# A nanobody against an IFT140 beta-propeller protein

A tyrosine on one of the target's strands presents an aromatic ring to pack against and a hydroxyl to hydrogen-bond with. The target is an IFT140 first beta-propeller domain-containing protein from Percomorphaceae, possibly a single domain of it. All structures and binding changes here are computed, not measured.

Target: MAVYFDHPIDAPESSGAPIQLTWHPVSPVLAVASSSPSSGGTVDVYMQQGDFVEKCHLERSYQPTVVHWHPTKPVLAVGWGNGEVILLTYPSGDHTALPNTHSVSCTLLKWSGLGSRLVTGDQVKTRFESHRSRL

Starting nanobody: QVQLQESGGGLVQAGGSLRLSCVASGRIFSNYLMVWFRQAPGKERKFVAAILRGATAEAESVKGRFTISRDNAKNTVHLQMNSLKPEDTAVYYCHSVDLDTRKSYWGKGTQVTVSS

In silico complex, binder last:
């Protein structure tokens, strides 16, 4: 599973953050990433019964730019406009920032098919990082 | 306050199409998440499709067959349902969530019945 890679991909800088809605592939939950009226951004987890999970609310002064659910575990990877990457666990709301990810907006974030690896990238470079699921 | 009124339900043969509409009596603000849910007899309510601004998400069971859209000028959200199957039979509910205040509103529902 070593990761092999690491070609920088140079791309023009994006001036906007996308809004994302994505269902977990196996759990009945929807991740909602959007701008916040407090001039930042939010990420929430929305249940199919129509309620948000209060503990899973994330709010930052920068916008979420990309999100991706772990393929089987209740872990959401969130990339942010400052390059930070957070792993958020549903329903507990536990979250952890990954060290040393990016210094500009995170625009690529994908789990491997088995969930043992996470690929992160920004508009200047793509990075491949090995992160094990910890739930 | 927002009140939601669904319309466009009815009886249709399998393979047919319907277009549901949800008209809001208040403003649909750009920061409102708009969601279609459905509830079959004796079952729990389930997610069908959601839209926030230009981003959409459809449940896997309807992906490729149902499309959610919104018309902000008419304060309306639509659900275009194609290739309908008997298992799509349900009451369809429109749901609106103000992401700033977390307040939400439910419509009364519209019945969709798909005969084989």

Numbering is sequential along each chain, not by an antibody scheme. That tyrosine, target Tyr46, meets nanobody Leu33, Val35, Phe37, His95 and Val97. CDR2 covers target Ile19, Leu21 and Trp23, while CDR3 reaches Asp44, Phe52 and His57. Every substitution is in the nanobody, and each variant is compared with its parent, the best design so far.

## 1. Ala50→Trp

Predicted affinity is far lower with Ala50→Trp. This CDR2 alanine only grazes target Leu21 and Leu30, and the variant cannot be placed reliably. An indole probably needs more room than the gap offers.

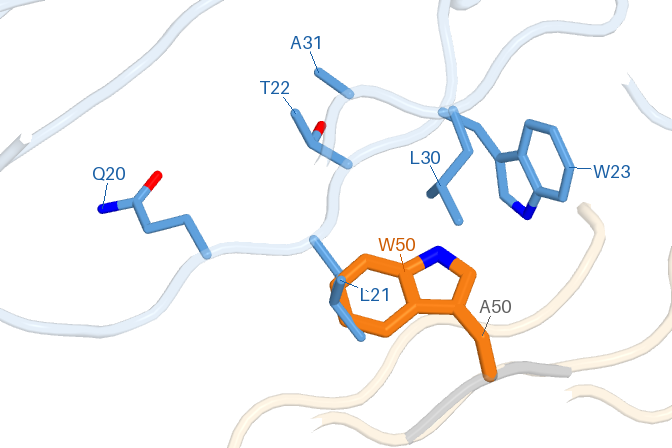
Ala50→Trp overlaid on the parent's pose near target Leu21, Trp23 and Leu30, with the old side chain gray, the new one orange and target residues blue. Dashes in these pictures mark polar contacts in a single prediction; the text goes by what most predictions agree on, which may be fewer bonds.

## 2. Val35→Asn + Asp100→Ser

Computed binding drops sharply with Val35→Asn + Asp100→Ser, leaving no dependable pose. Val35 in CDR1 rests against target Tyr46, whereas Asp100 in CDR3 has no stable contact. A polar amide in a greasy spot is the likelier cause, though neither change is tested alone.

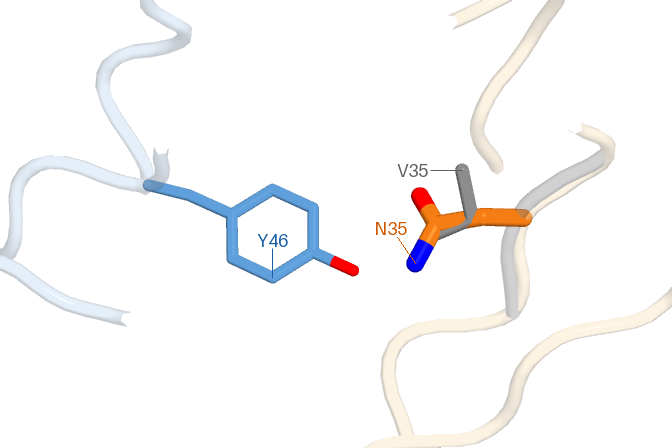
Val35→Asn overlaid on the parent's pose beside target Tyr46.

## 3. Val97→Thr

Val97→Thr improves predicted binding and is carried forward. The CDR3 valine touches target Tyr46 and Phe52; threonine keeps only Phe52, and nanobody His95 now reaches target Gly50. Swapping a methyl for a hydroxyl preserves the branched shape and may let neighboring residues settle more closely.

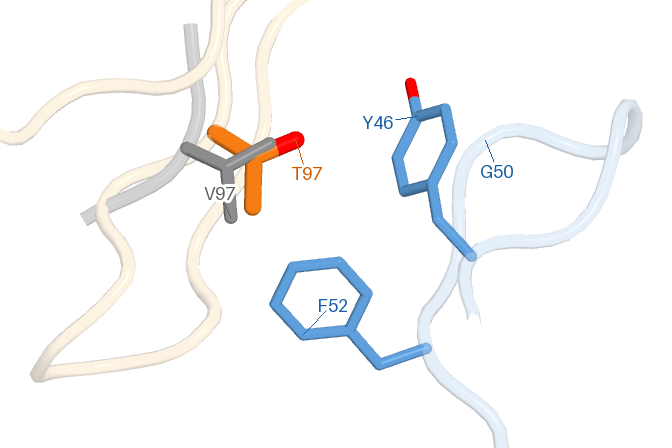
Val97→Thr with target Tyr46, Gly50 and Phe52.

## 4. Ala50→Thr + Ile51→Leu

With Ala50→Thr + Ile51→Leu in CDR2, predicted affinity is much lower. Thr50 presses against target Leu21, Trp23 and Leu30, while Leu51 remains as peripheral as isoleucine. Nanobody Val35 and Phe37 both lose target Tyr46. Extra bulk at position 50 may prop the surfaces apart, consistent with the tryptophan result, though Leu51 could contribute.

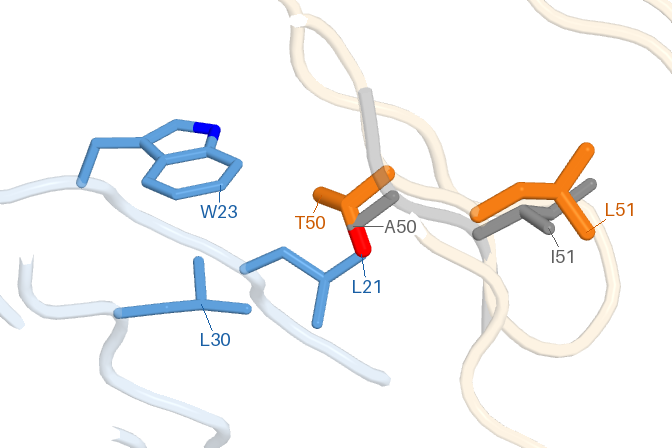
Ala50→Thr + Ile51→Leu with target Leu21, Trp23 and Leu30.

## 5. Leu33→Ile + Ala57→Ser

Predicted binding is reduced by Leu33→Ile + Ala57→Ser. In CDR1, Ile33 keeps target Tyr46 and adds Val32. In CDR2, Ser57 holds target Leu21 but loses Trp23, and nearby Ala55 slips off Leu21. A hydroxyl may suit this nonpolar patch poorly, but the effects cannot be separated.

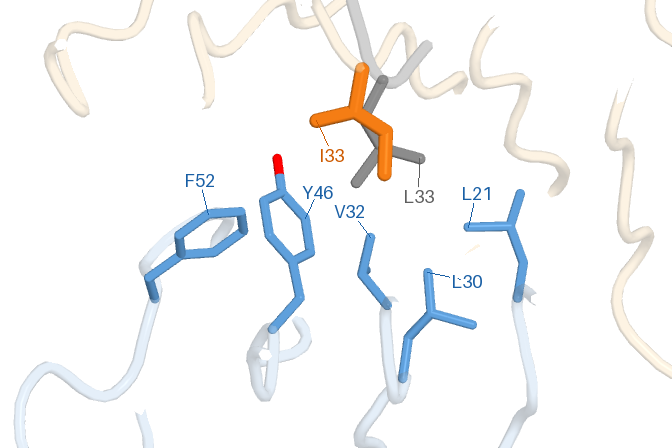
Leu33→Ile with target Leu21, Leu30, Val32, Tyr46 and Phe52.

## 6. Leu33→Val + Ala55→Ser

Computed binding goes down with Leu33→Val + Ala55→Ser. The shorter Val33 loses target Tyr46 and merely brushes Val32. Ser55 in CDR2 retains target Ile19 and Leu21 and hydrogen-bonds to the Ile19 backbone. The pose shifts, giving Thr97 a hydrogen bond to target Tyr46 and Leu99 a contact with Val32. These gains apparently fail to repay the disturbed packing.

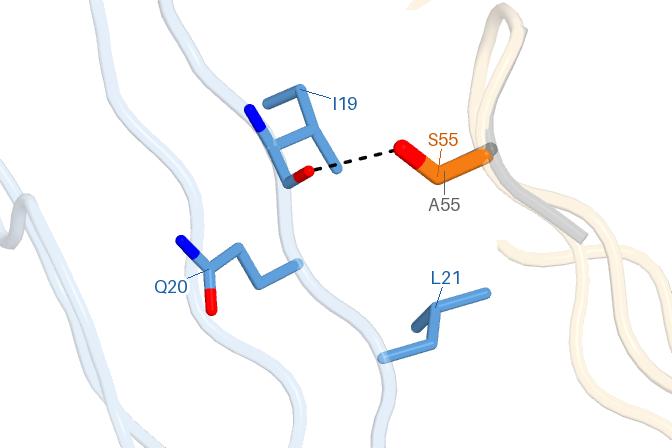
Ala55→Ser with target Ile19, Gln20 and Leu21.

## 7. Leu52→Tyr + Arg102→Ser

Leu52→Tyr + Arg102→Ser lowers predicted affinity greatly, and no trustworthy pose emerges. Leu52 in CDR2 lies against target Ile19 and Leu21, where tyrosine may be too large. Arg102 in CDR3 forms a salt bridge with target Asp44, leans on Phe52 and hydrogen-bonds to His57. Serine has neither its charge nor its reach, so either substitution could be responsible.

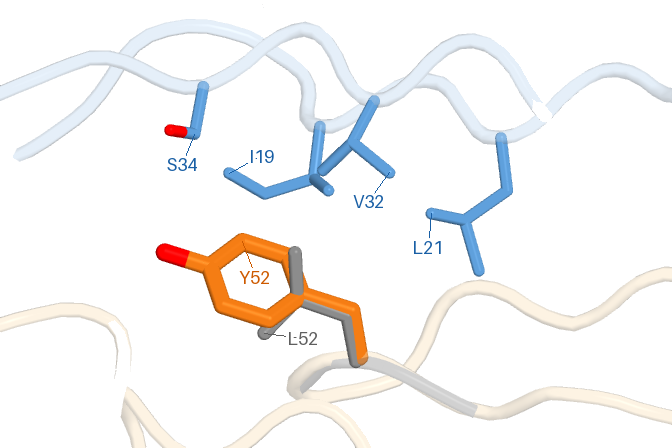
Leu52→Tyr overlaid on the parent's pose near target Ile19, Leu21, Val32 and Ser34.

## 8. Ile51→Val

Predicted binding is essentially unchanged by Ile51→Val, and the parent stays. Both side chains only skim target Leu21, so the missing methyl probably matters little to the interface.

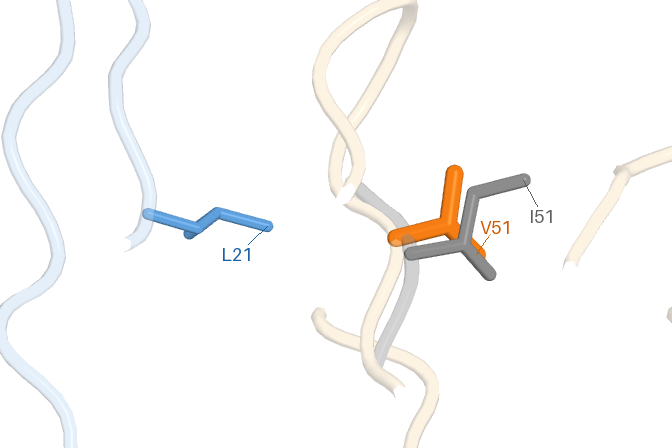
Ile51→Val beside target Leu21.

## 9. Glu58→Leu + Arg102→Ser

Computed binding falls steeply with Glu58→Leu + Arg102→Ser, and the placement becomes uncertain. Glu58 in CDR2 has only marginal contact with target Trp23. Sharing Arg102→Ser with variant 7 makes the lost salt bridge to target Asp44 a leading suspect.

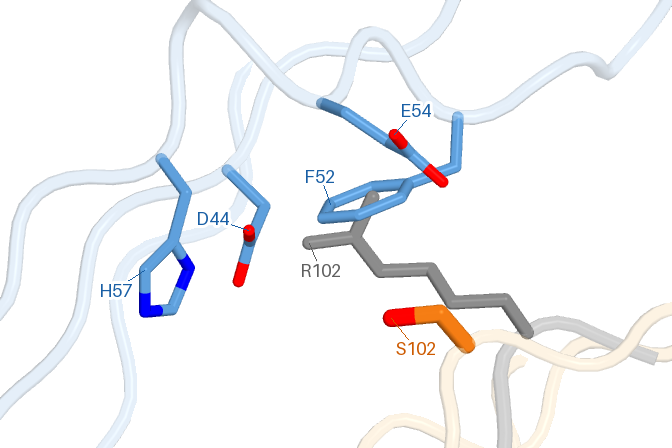
Arg102→Ser with target Asp44, Phe52, Glu54 and His57.

## 10. Leu33→Ile + Ala57→Met

Predicted affinity is far lower for Leu33→Ile + Ala57→Met. Met57 spreads across target Leu21, Thr22 and Trp23, and framework Phe37 gains target Gln49, but Ile33 loses Tyr46. Variant 5 has the same isoleucine and suffers less, suggesting that the long methionine displaces the nanobody.

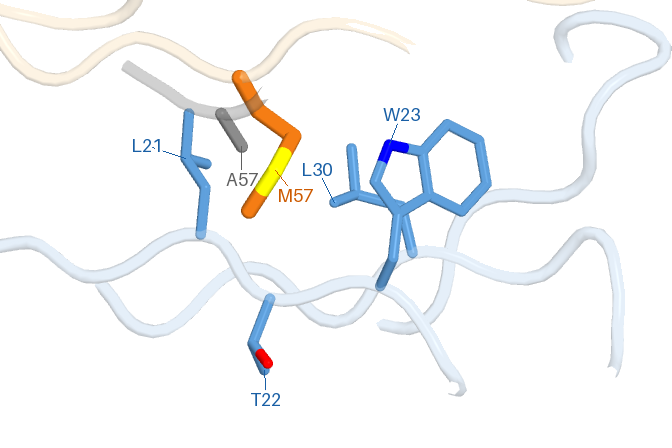
Ala57→Met with target Leu21, Thr22, Trp23 and Leu30.

## 11. Ala57→Val + Leu99→Met

Computed binding goes up with Ala57→Val + Leu99→Met, and this variant becomes the parent. Val57 keeps target Leu21 but not Trp23, Met99 in CDR3 takes over leucine's contact with Phe52, and Arg102 loses its hydrogen bond to target His57. The contacts do not explain the gain, and neither substitution can be credited alone.

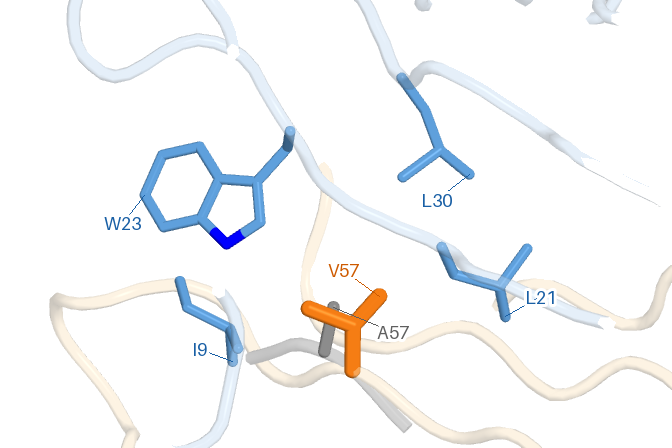
Ala57→Val with target Ile9, Leu21, Trp23 and Leu30.

## 12. Met99→Ile + Arg102→Asn

Met99→Ile + Arg102→Asn greatly reduces predicted binding, with no credible pose. Both original residues lie against target Phe52. Branched isoleucine may fit that ring less well, and short, neutral asparagine cannot replace the salt bridge to target Asp44.

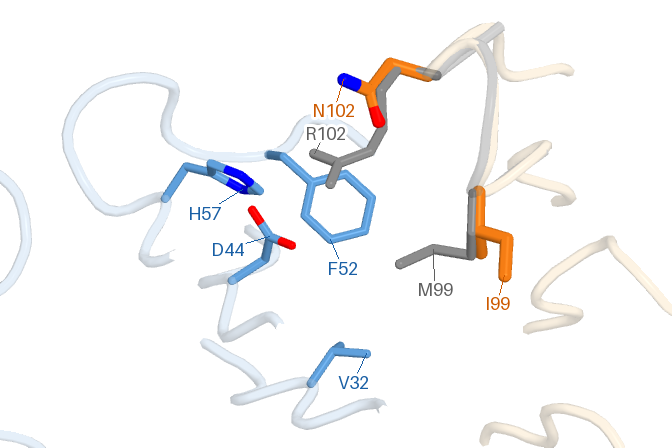
Met99→Ile + Arg102→Asn overlaid on the parent's pose near target Val32, Asp44, Phe52 and His57.

## 13. Ala55→Val

Predicted affinity is lower with Ala55→Val. Valine touches target Ile19 and Leu21 just as alanine does, so the contacts give no clear reason. A tight space would fit both this result and the earlier serine variant.

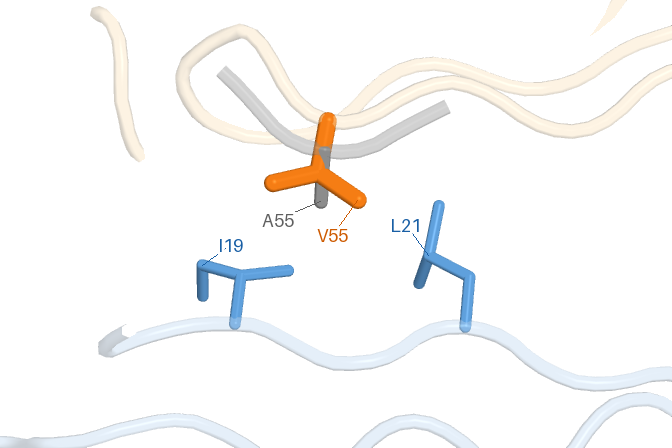
Ala55→Val with target Ile19 and Leu21.

## 14. Ala59→Phe + His95→Leu

Computed binding goes down sharply with Ala59→Phe + His95→Leu. Phe59 in CDR2 turns a glancing contact with target Trp23 into real packing. Leu95 in CDR3, however, loses histidine's hydrogen bond and packing with target Tyr46 and hardly reaches Gly50. Although Met99 gains Tyr46, Val35 and Phe37 lose it, and Thr97 leaves target Phe52. This pattern suggests that His95 organizes the center of the interface.

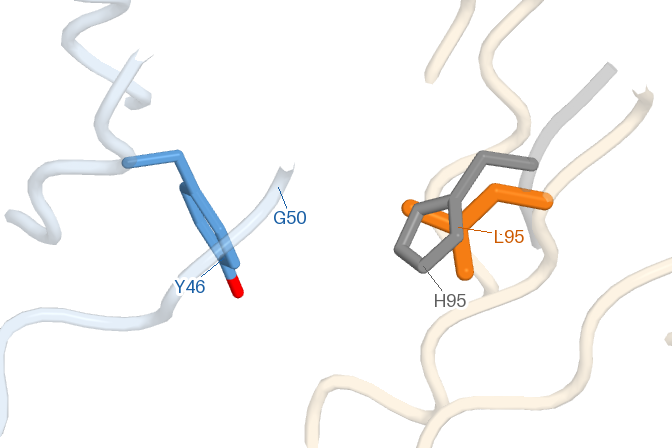
His95→Leu with target Tyr46 and Gly50.

## 15. Thr56→Val + Arg102→Ser

For Thr56→Val + Arg102→Ser, predicted affinity is much lower and the pose is unresolved. Thr56 in CDR2 sits at the fringe of target Leu21, and valine is similar in shape. Losing arginine's hold on target Asp44 and Phe52 is again the likelier explanation.

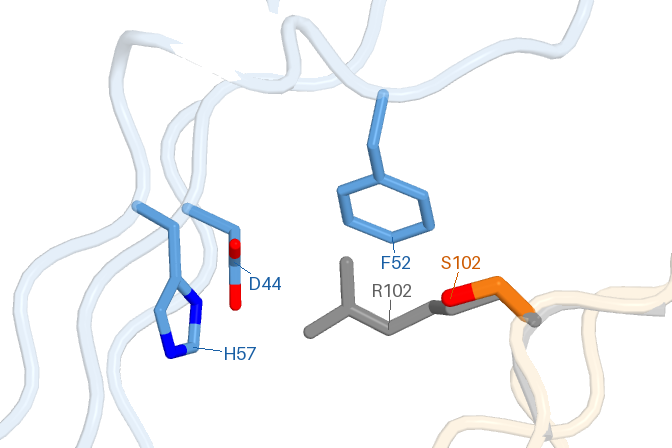
Arg102→Ser overlaid on the parent's pose near target Asp44, Phe52 and His57.

## 16. Phe29→Asn + Ala59→Trp

Predicted binding is improved by Phe29→Asn + Ala59→Trp, and both are kept. Position 29 in CDR1 makes no lasting target contact either way. Trp59 lies against target Trp23, which alanine scarcely reaches. Added aromatic packing plausibly explains the gain, though it is not isolated.

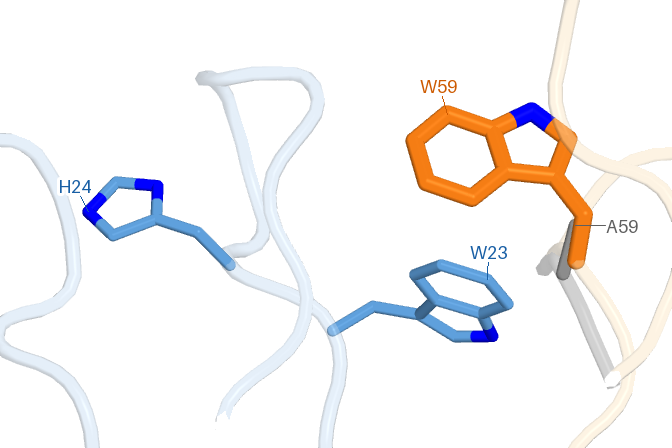
Ala59→Trp with target Trp23 and His24.

## What this target wants

Variant 16 is the best overall, carrying Phe29→Asn + Ala57→Val + Ala59→Trp + Val97→Thr + Leu99→Met. Its predicted affinity is far higher than the starting design's, and its interface is modelled with confidence.

Final nanobody: QVQLQESGGGLVQAGGSLRLSCVASGRINSNYLMVWFRQAPGKERKFVAAILRGATVEWESVKGRFTISRDNAKNTVHLQMNSLKPEDTAVYYCHSTDMDTRKSYWGKGTQVTVSS

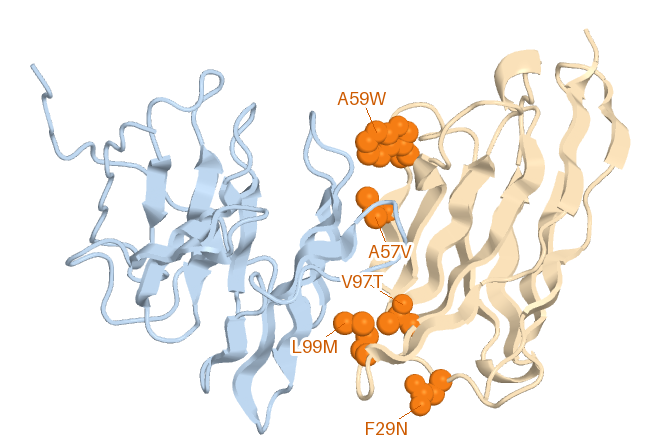
The final complex, with the target pale blue, the nanobody pale orange and side chains that differ from the start as orange spheres.

Around target Tyr46, the predictions favor nonpolar Leu33, Val35 and Phe37, with His95 supplying a hydrogen bond. They favor Thr97 and a flexible hydrophobe such as Met99 against target Phe52, and a long, positive Arg102 for target Asp44. Every variant replacing that arginine fares far worse, although each includes another substitution.

Along target Ile19, Leu21 and Trp23, the predictions favor Leu52, small alanines at nanobody positions 50 and 55, a compact hydrophobe at 57 and a large aromatic at 59. Framework Phe47 adds broad packing from target Trp23 across to Gln48.

The changes to avoid are bulk at positions 50 and 55, a long side chain at 57, and loss of His95 or Arg102. In these models, new contacts do not compensate when packing around target Tyr46 comes apart.